# Interface replacements in a minibinder against head decoration protein

The target was head decoration protein, with the sequence: MANLVEKREFTPKKFYAGEFPVVTDTGTAGKEIAQYDMIMSVTDSTSGAVTLEPATTAGIANVVGIAVNAAKAEEPVVYIMTGEVFADAVNIGAVDAAAAKAALRKLSIFLK

The starting minibinder had the sequence: SSEEERAEMIELIMQQIDYMVKEGGFTVEEIAEDDIILGNKIRVAQKLSGLEVPMSPEDAREAVEAYRERMAAQQ

Computed backbone of the complex, before any changes:
Amino acid sequence: MANLVEKREFTPKKFYAGEFPVVTDTGTAGKEIAQYDMIMSVTDSTSGAVTLEPATTAGIANVVGIAVNAAKAEEPVVYIMTGEVFADAVNIGAVDAAAAKAALRKLSIFLK
Amino acid sequence: SSEEERAEMIELIMQQIDYMVKEGGFTVEEIAEDDIILGNKIRVAQKLSGLEVPMSPEDAREAVEAYRERMAAQQ
């Protein structure tokens, strides 16, 4: 895991890459999520409840952002909805890199 | 009032459009034509303002048109 603090002052890890405004939201993990996972929303067909999971190729149209914190199932996850971030900091799993970049760009999440 | 709240939403959406065009490499046409983009800008504006103004992608398209007019007037 990357160390976000190297000094007496907190120095953010190289995740944020620019000045595009960062907006965050919070959701509930439906499965384990790692820090900086690209995440998608999943709607339960019976209850209508929405949870968040690591994004898959099949779920690319439902990508909502990138997790700021790791979370276990049923825990809260904070994620960015917009911002400029370094491509090598983001976990896209098995999703094709070009597809992930295009999906994130529609959210104003720009991989640098 | 709901009129004032709607205007705040529109202005926040226009600010996001401005950033997307100037920093994000988007064209205004690209934004106007994509309901996923427009829906996202509504969600972002709601989070920034804390407002619960009902808006559709068509409502967000009004902000795109207002942005076009603002930019044209500045040139």

All structures and binding outcomes described here were predicted computationally, and none was measured in an experiment.

## 1. I37R+R43M

In the binder's third helix, Ile37 rested against target Lys106, while Arg43 formed a salt bridge to target Asp25, a hydrogen bond to Tyr79 and a contact with Met81. Computed binding fell sharply relative to the starting design. No reliable bound arrangement emerged, although an arginine at position 37 may have been repelled by target Lys106.

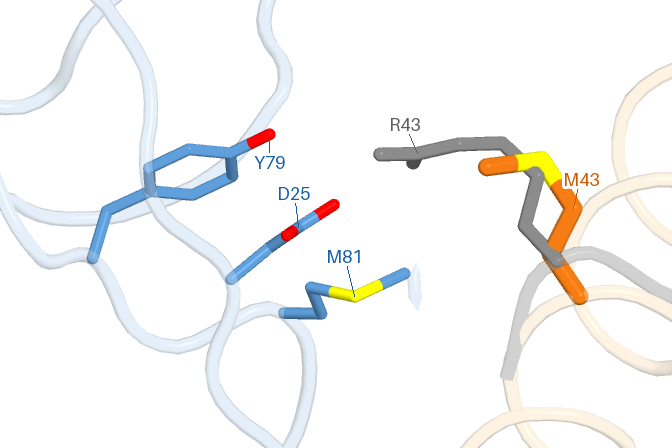
R43M near target Asp25, Tyr79 and Met81, with the old side chain gray, the new one orange and target residues blue. Only one of the repeated predictions is pictured each time, with dashes for its possible hydrogen bonds; some don't hold up in repeat predictions, and the text doesn't count them.

## 2. K41Y+K47E

On the same helix, Lys41 hydrogen-bonded to target Ser108, and Lys47 paired with target Asp25 while lying against Met81. The variant came out far behind in the prediction. Tyr41 only grazed target Ser108 and Glu47 met target Val23, while binder Met20 gained contacts with target Ser108 and Phe110. Reversing the charge that had complemented target Asp25 probably contributed to the decline.

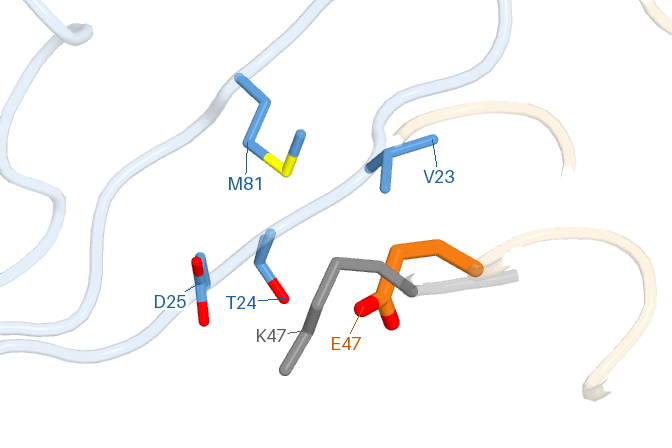
K47E with target Val23, Thr24, Asp25 and Met81.

## 3. Y19V+F26W

Tyr19, in the binder's first helix, covered target Phe20 and Pro21, and Phe26, in the following loop, lay against target Arg105 and Phe110. Replacing both lowered computed binding. Val19 reached only target Phe20, Trp26 exchanged target Phe110 for Lys106, and binder Glu30 lost its salt bridge to target Arg105. The original rings seemed better sized for these surfaces.

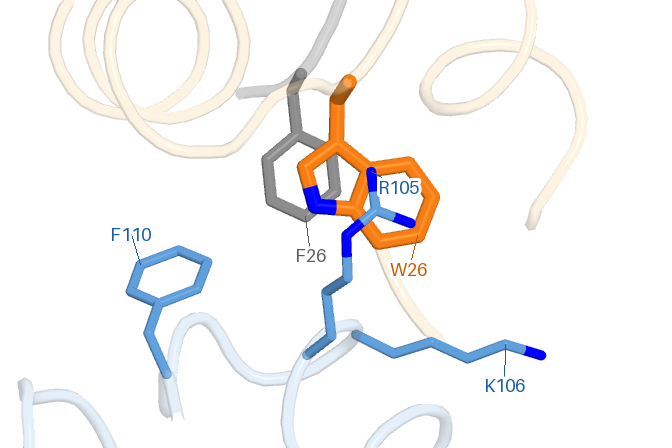
F26W beside target Arg105, Lys106 and Phe110.

## 4. F26Y+R43Y

Tyrosines replaced binder Phe26, which touched target Arg105 and Phe110, and binder Arg43, the partner of target Asp25, Tyr79 and Met81. The prediction placed this variant behind the starting design. Tyr26 kept its packing and bonded to the backbone of target Arg105, while Tyr43 hydrogen-bonded to target Asp25 and touched Met81. These neutral bonds apparently did not make up for the lost salt bridge.

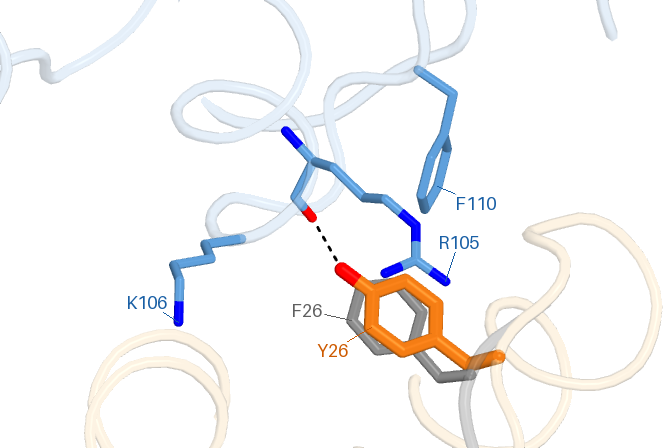
F26Y with target Arg105, Lys106 and Phe110.

## 5. E30P+R43E

Both original residues formed salt bridges, Glu30 from the binder's second helix to target Arg105, and binder Arg43 to target Asp25. Computed binding went down steeply, and the binder could not be placed with confidence. Proline may have distorted the helix, and Glu43 may have been repelled by target Asp25.

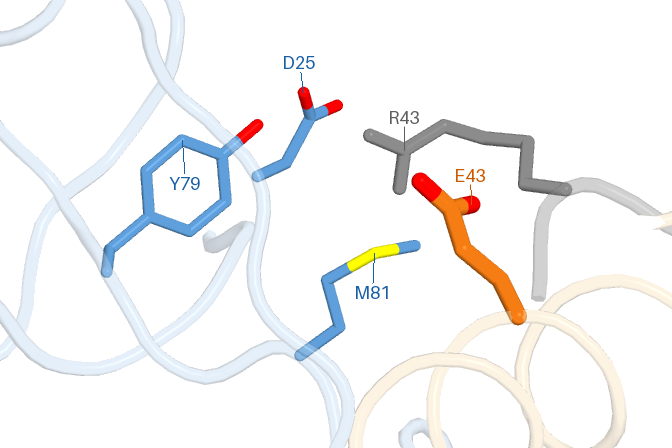
R43E, laid onto the earlier design's pose, near target Asp25, Tyr79 and Met81.

## 6. M20Q+R43T

Met20, in the binder's first helix, only brushed target Phe20 and Ser108, whereas binder Arg43 engaged target Asp25, Tyr79 and Met81. This pair also came out behind in the prediction. Gln20 remained peripheral, and Thr43 retained only target Met81, presumably being too short to reach arginine's polar partners.

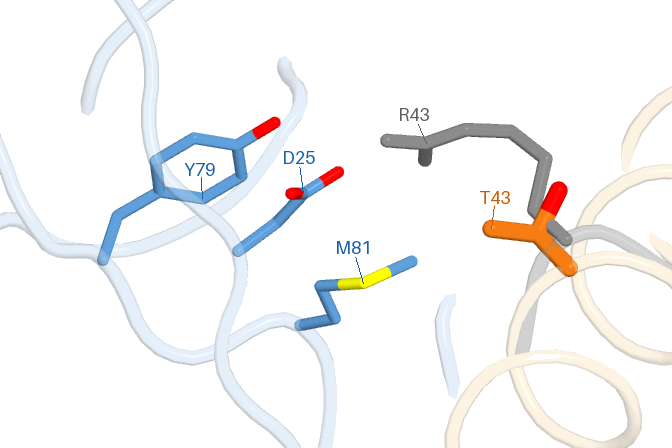
R43T with target Asp25, Tyr79 and Met81.

## 7. E23R+P57K

Neither Glu23, in the binder's first helix, nor Pro57, in its fourth, made a persistent contact with the target. Computed binding went up, and the variant became the best design so far. The new residues also lacked steady partners, so contacts did not explain the gain. An effect on overall charge or on the fourth helix was possible.

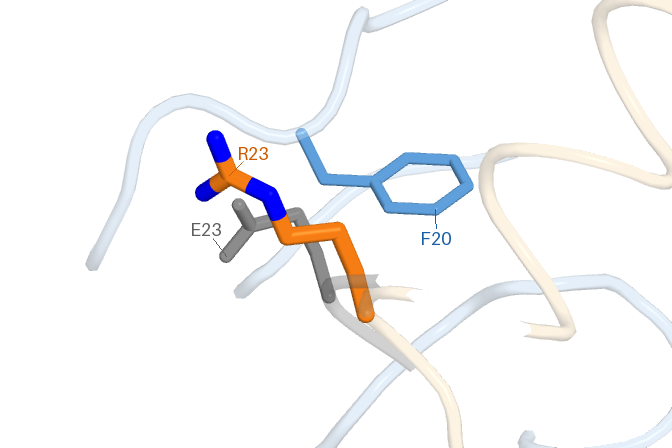
E23R shown with target Phe20.

## 8. I36V+V44Y

In the binder's third helix, Ile36 touched target Lys106, and Val44 sat among target Val23, Met81 and Thr82. In the prediction, the variant fell behind the best design so far. Val36 kept its contact, but Tyr44 retained only target Val23, which binder Leu48 no longer reached. The ring was probably too bulky for the space that valine had occupied.

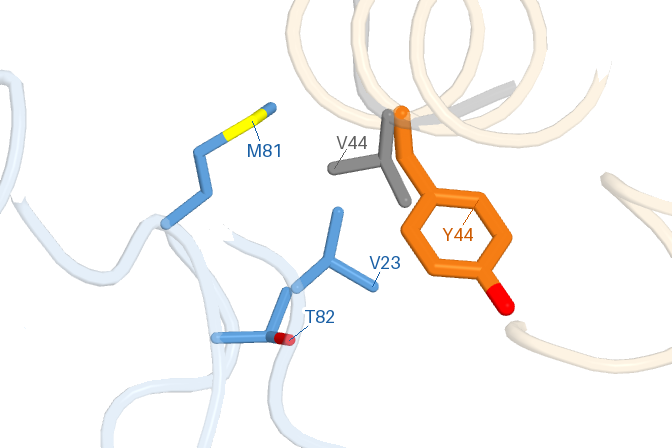
V44Y beside target Val23, Met81 and Thr82.

## 9. G25E+K41L

Binder Gly25, a loop residue, bonded through its backbone to target Arg105, and binder Lys41 bonded to target Ser108. The variant came out ahead in the prediction, and both replacements were carried forward.

Glu25 preserved the backbone bond, lay against target Phe110 and formed a salt bridge to target Lys112, despite the nearby negative charge of target Glu84. Leu41 had no lasting partner, but neighbouring binder Asn40 gained a bond to the backbone of target Leu107. These additions plausibly outweighed the losses, which included a backbone bond from binder Gly24 to target Arg105, though neither replacement could be credited alone.

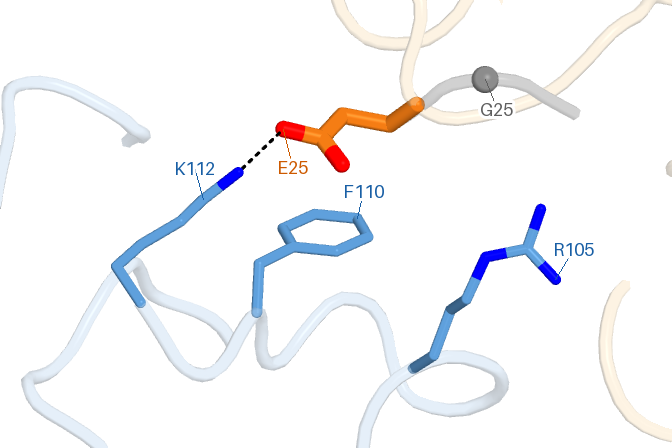
G25E with target Arg105, Phe110 and Lys112.

## 10. E30R+R43L

Binder Glu30 still paired with target Arg105, while binder Arg43 now bonded to the backbone of target Val64 and touched Met81. With both replaced, computed binding declined. Arg30 lost the salt bridge and sat near the positive charge of target Lys106, and Leu43 kept only target Met81. Repulsion and lost polar contacts were the likely costs, even though binder Glu25 picked up a salt bridge to target Arg105.

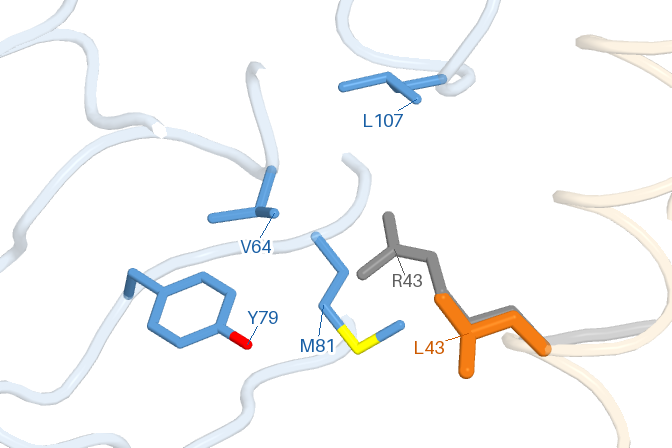
R43L among target Val64, Tyr79, Met81 and Leu107.

## 11. I37Q+R43I

Binder Ile37 had leaned on target Lys106, and binder Arg43 had contacted target Val64 and Met81. The prediction put the variant far behind and yielded no dependable pose. Polar glutamine may have packed poorly along the lysine's hydrocarbon stem, and isoleucine could not supply arginine's side-chain hydrogen bond.

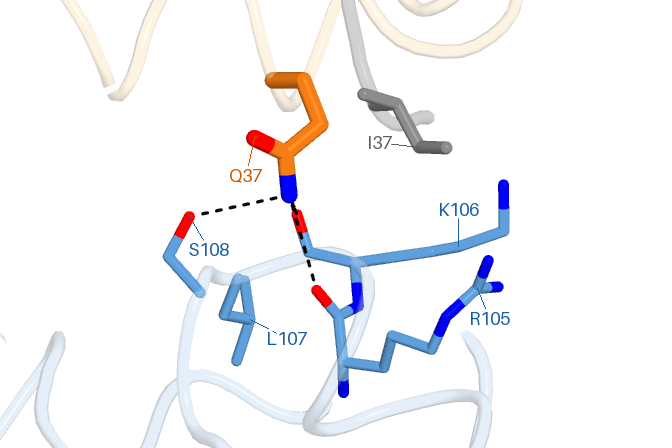
I37Q with target Arg105, Lys106, Leu107 and Ser108.

## 12. E25V+V44Y

Binder Glu25 engaged target Arg105, Phe110 and Lys112, and binder Val44 touched target Thr82. A large drop in computed binding followed. Val25 kept the first two contacts but lost the salt bridge, while Tyr44 met target Val23 instead of Thr82. Tyrosine had now accompanied a decline twice, suggesting a poor fit, perhaps compounded here by the missing charge.

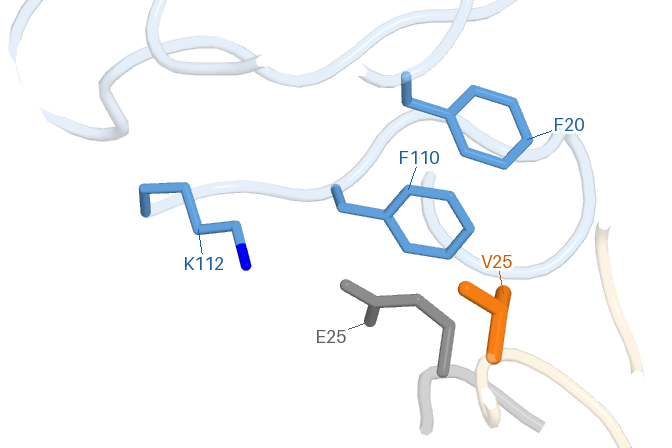
E25V near target Phe20, Phe110 and Lys112.

## 13. D34W+I37Q

Binder Asp34, in the loop before the third helix, formed a salt bridge to target Lys106, which binder Ile37 also touched. Computed binding went down substantially. Trp34 still lay against that lysine and Gln37 bonded to target Ser108, but the binder shifted, losing contacts through its Tyr19, Ile36 and Asn40. Charge pairing and nonpolar packing around target Lys106 may together have held it in position.

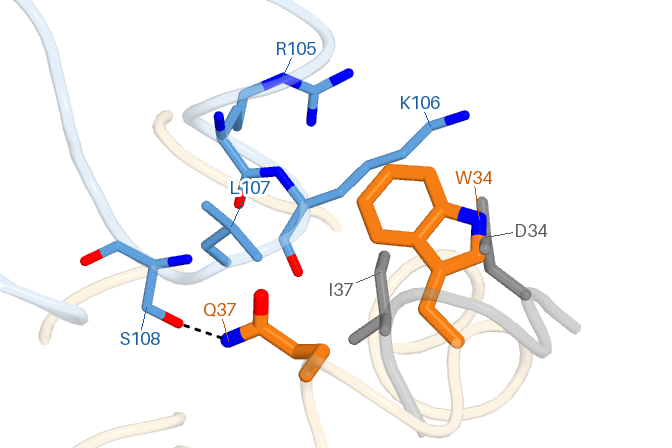
D34W+I37Q with target Arg105, Lys106, Leu107 and Ser108.

## 14. V44I+K47N

Binder Val44 touched target Thr82, and binder Lys47 stretched across target Val23 and Met81 to pair with Asp25. The variant came out behind in the prediction. In a shifted pose, Ile44 added contacts with target Phe20, Pro21 and Val23, but Asn47 scarcely reached the target, and binder Asp34 and Ile37 no longer packed against target Lys106. The extra nonpolar contact apparently could not offset the displacement and the lost salt bridge.

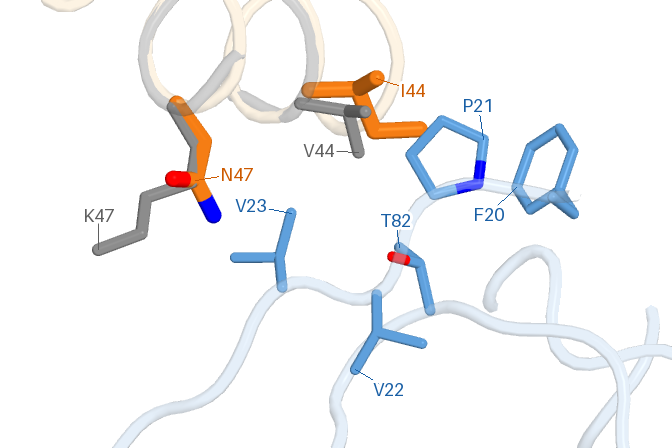
V44I+K47N, with the old binder laid onto the new pose, near target Phe20, Pro21, Val22, Val23 and Thr82.

## 15. M20R+R70Q

Binder Met20 by now lay against target Phe20 and Phe110, whereas Arg70, in the binder's fourth helix, had no stable contact. Computed binding rose, making this the best design so far.

Arg20 stayed against target Phe20 and added a hydrogen bond to Ser108, while Gln70 remained unengaged. Arginine's long stem and polar tip may have suited this mixed surface, although its effect was not isolated. The contacts explained the gain only partly, since binder Glu25, Val44 and Leu48 lost interactions with target Lys112, Thr82 and Val23, respectively.

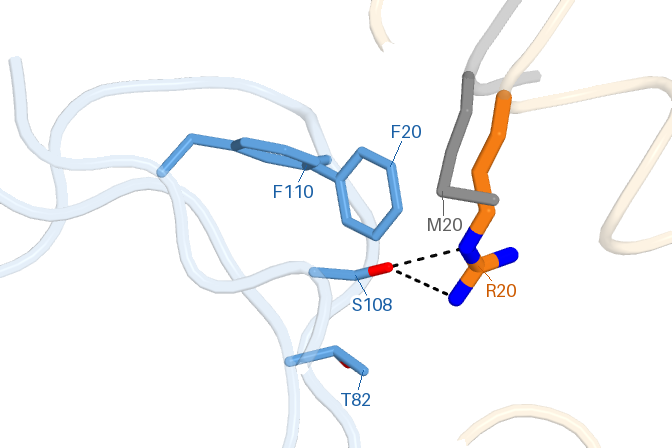
M20R with target Phe20, Thr82, Ser108 and Phe110.

## 16. R23E+E25G

These replacements restored two starting residues. Binder Arg23 had come to rest on target Phe20 and pair with Glu84, and binder Glu25 contacted target Arg105 and Phe110. The variant finished far behind in the prediction. Glu23 hardly touched target Phe20, binder Arg20 also left that ring, and Gly25 kept only its backbone bond. The result supported the joint value of the earlier replacements, possibly through aromatic packing and a positive charge facing target Glu84.

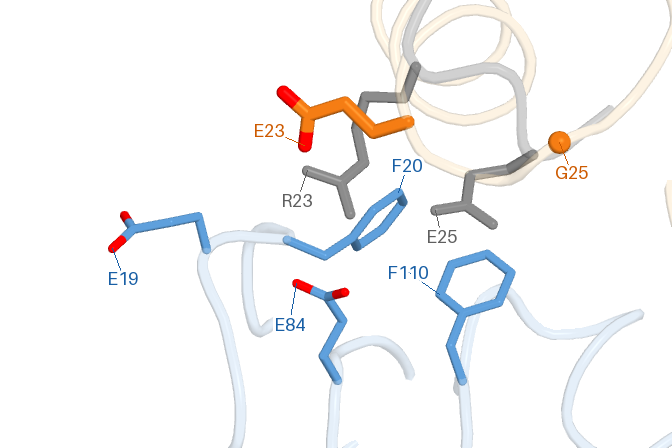
R23E+E25G near target Glu19, Phe20, Glu84 and Phe110.

## 17. Y19K+L48E

Binder Tyr19 covered target Phe20 and Pro21, while Leu48, on the third helix, only skimmed target Val23. Computed binding fell markedly. Lys19 found no steady partner, Glu48 met target Pro21, and the binder moved, separating its Arg20 from target Ser108 and its Arg23 from target Phe20. The tyrosine ring had probably helped to seat the first helix.

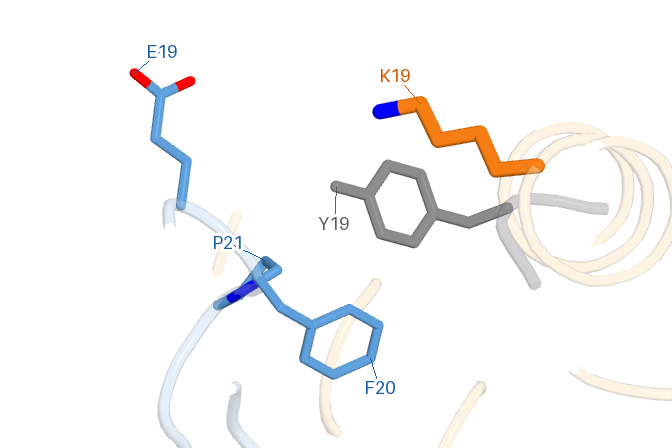
Y19K with target Glu19, Phe20 and Pro21.

## 18. R23I+K47T

Binder Arg23 and Lys47 each combined packing with a salt bridge, to target Glu84 and Asp25, respectively. Their replacement brought computed binding down. Ile23 lay against target Phe20 and Phe110, and Thr47 still touched target Val23, Asp25 and Met81. Because packing survived while both salt bridges disappeared, the charges seemed to matter at one or both sites.

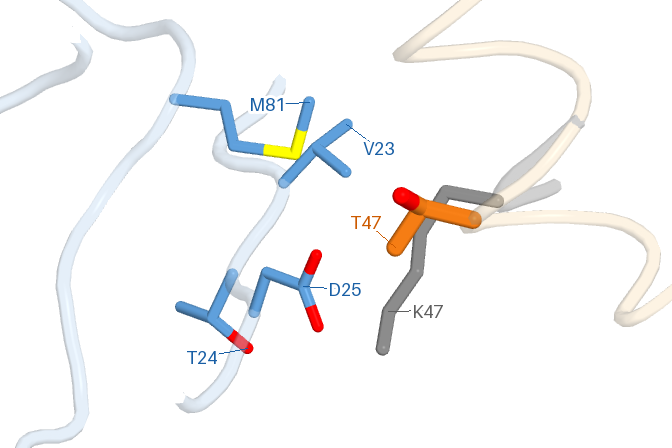
K47T beside target Val23, Thr24, Asp25 and Met81.

## The resulting design and the target's preferences

The best design overall was variant 15, which carried M20R+E23R+G25E+K41L+P57K+R70Q. It came out far ahead of the starting design in the prediction, with a confidently modelled interface.

Its sequence was: SSEEERAEMIELIMQQIDYRVKRGEFTVEEIAEDDIILGNLIRVAQKLSGLEVPMSKEDAREAVEAYREQMAAQQ

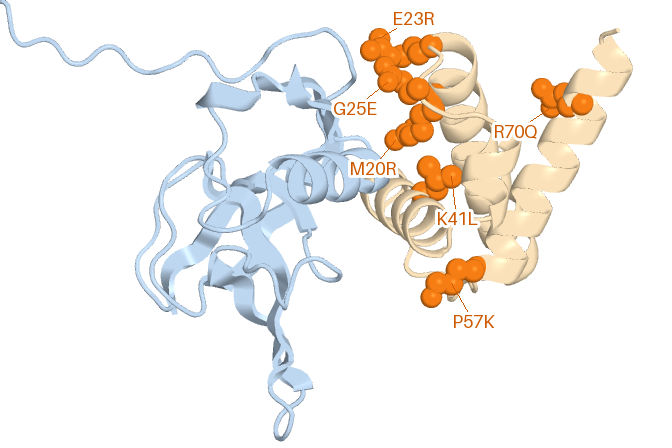
The whole final complex, with the target pale blue, the binder pale orange and side chains that differ from the start as orange spheres.

On the binder's first helix, the predictions favored aromatic Tyr19 over target Phe20 and Pro21, together with long, basic Arg20 and Arg23, which touched target Phe20 while reaching Ser108 and Glu84, respectively. In the adjoining loop, they favored Glu25 and Phe26 against target Arg105 and Phe110.

The target's basic Arg105 and Lys106 were best matched by the binder's acidic Glu30 and Asp34, with nonpolar Ile36 and Ile37 along the lysine and Asn40 bonded to the backbone of target Leu107. Further along the binder's third helix, the preference was for compact Val44 between two long, positive side chains, Arg43 against target Met81 and Lys47 paired with target Asp25.

The predictions disfavored variants that reversed the charge at binder positions 23, 30, 43 or 47, removed the ring at 19, made 37 polar or enlarged 44, and every variant lacking Arg43 fell behind. Since replacements were always made in pairs, these preferences for individual positions remained inferences.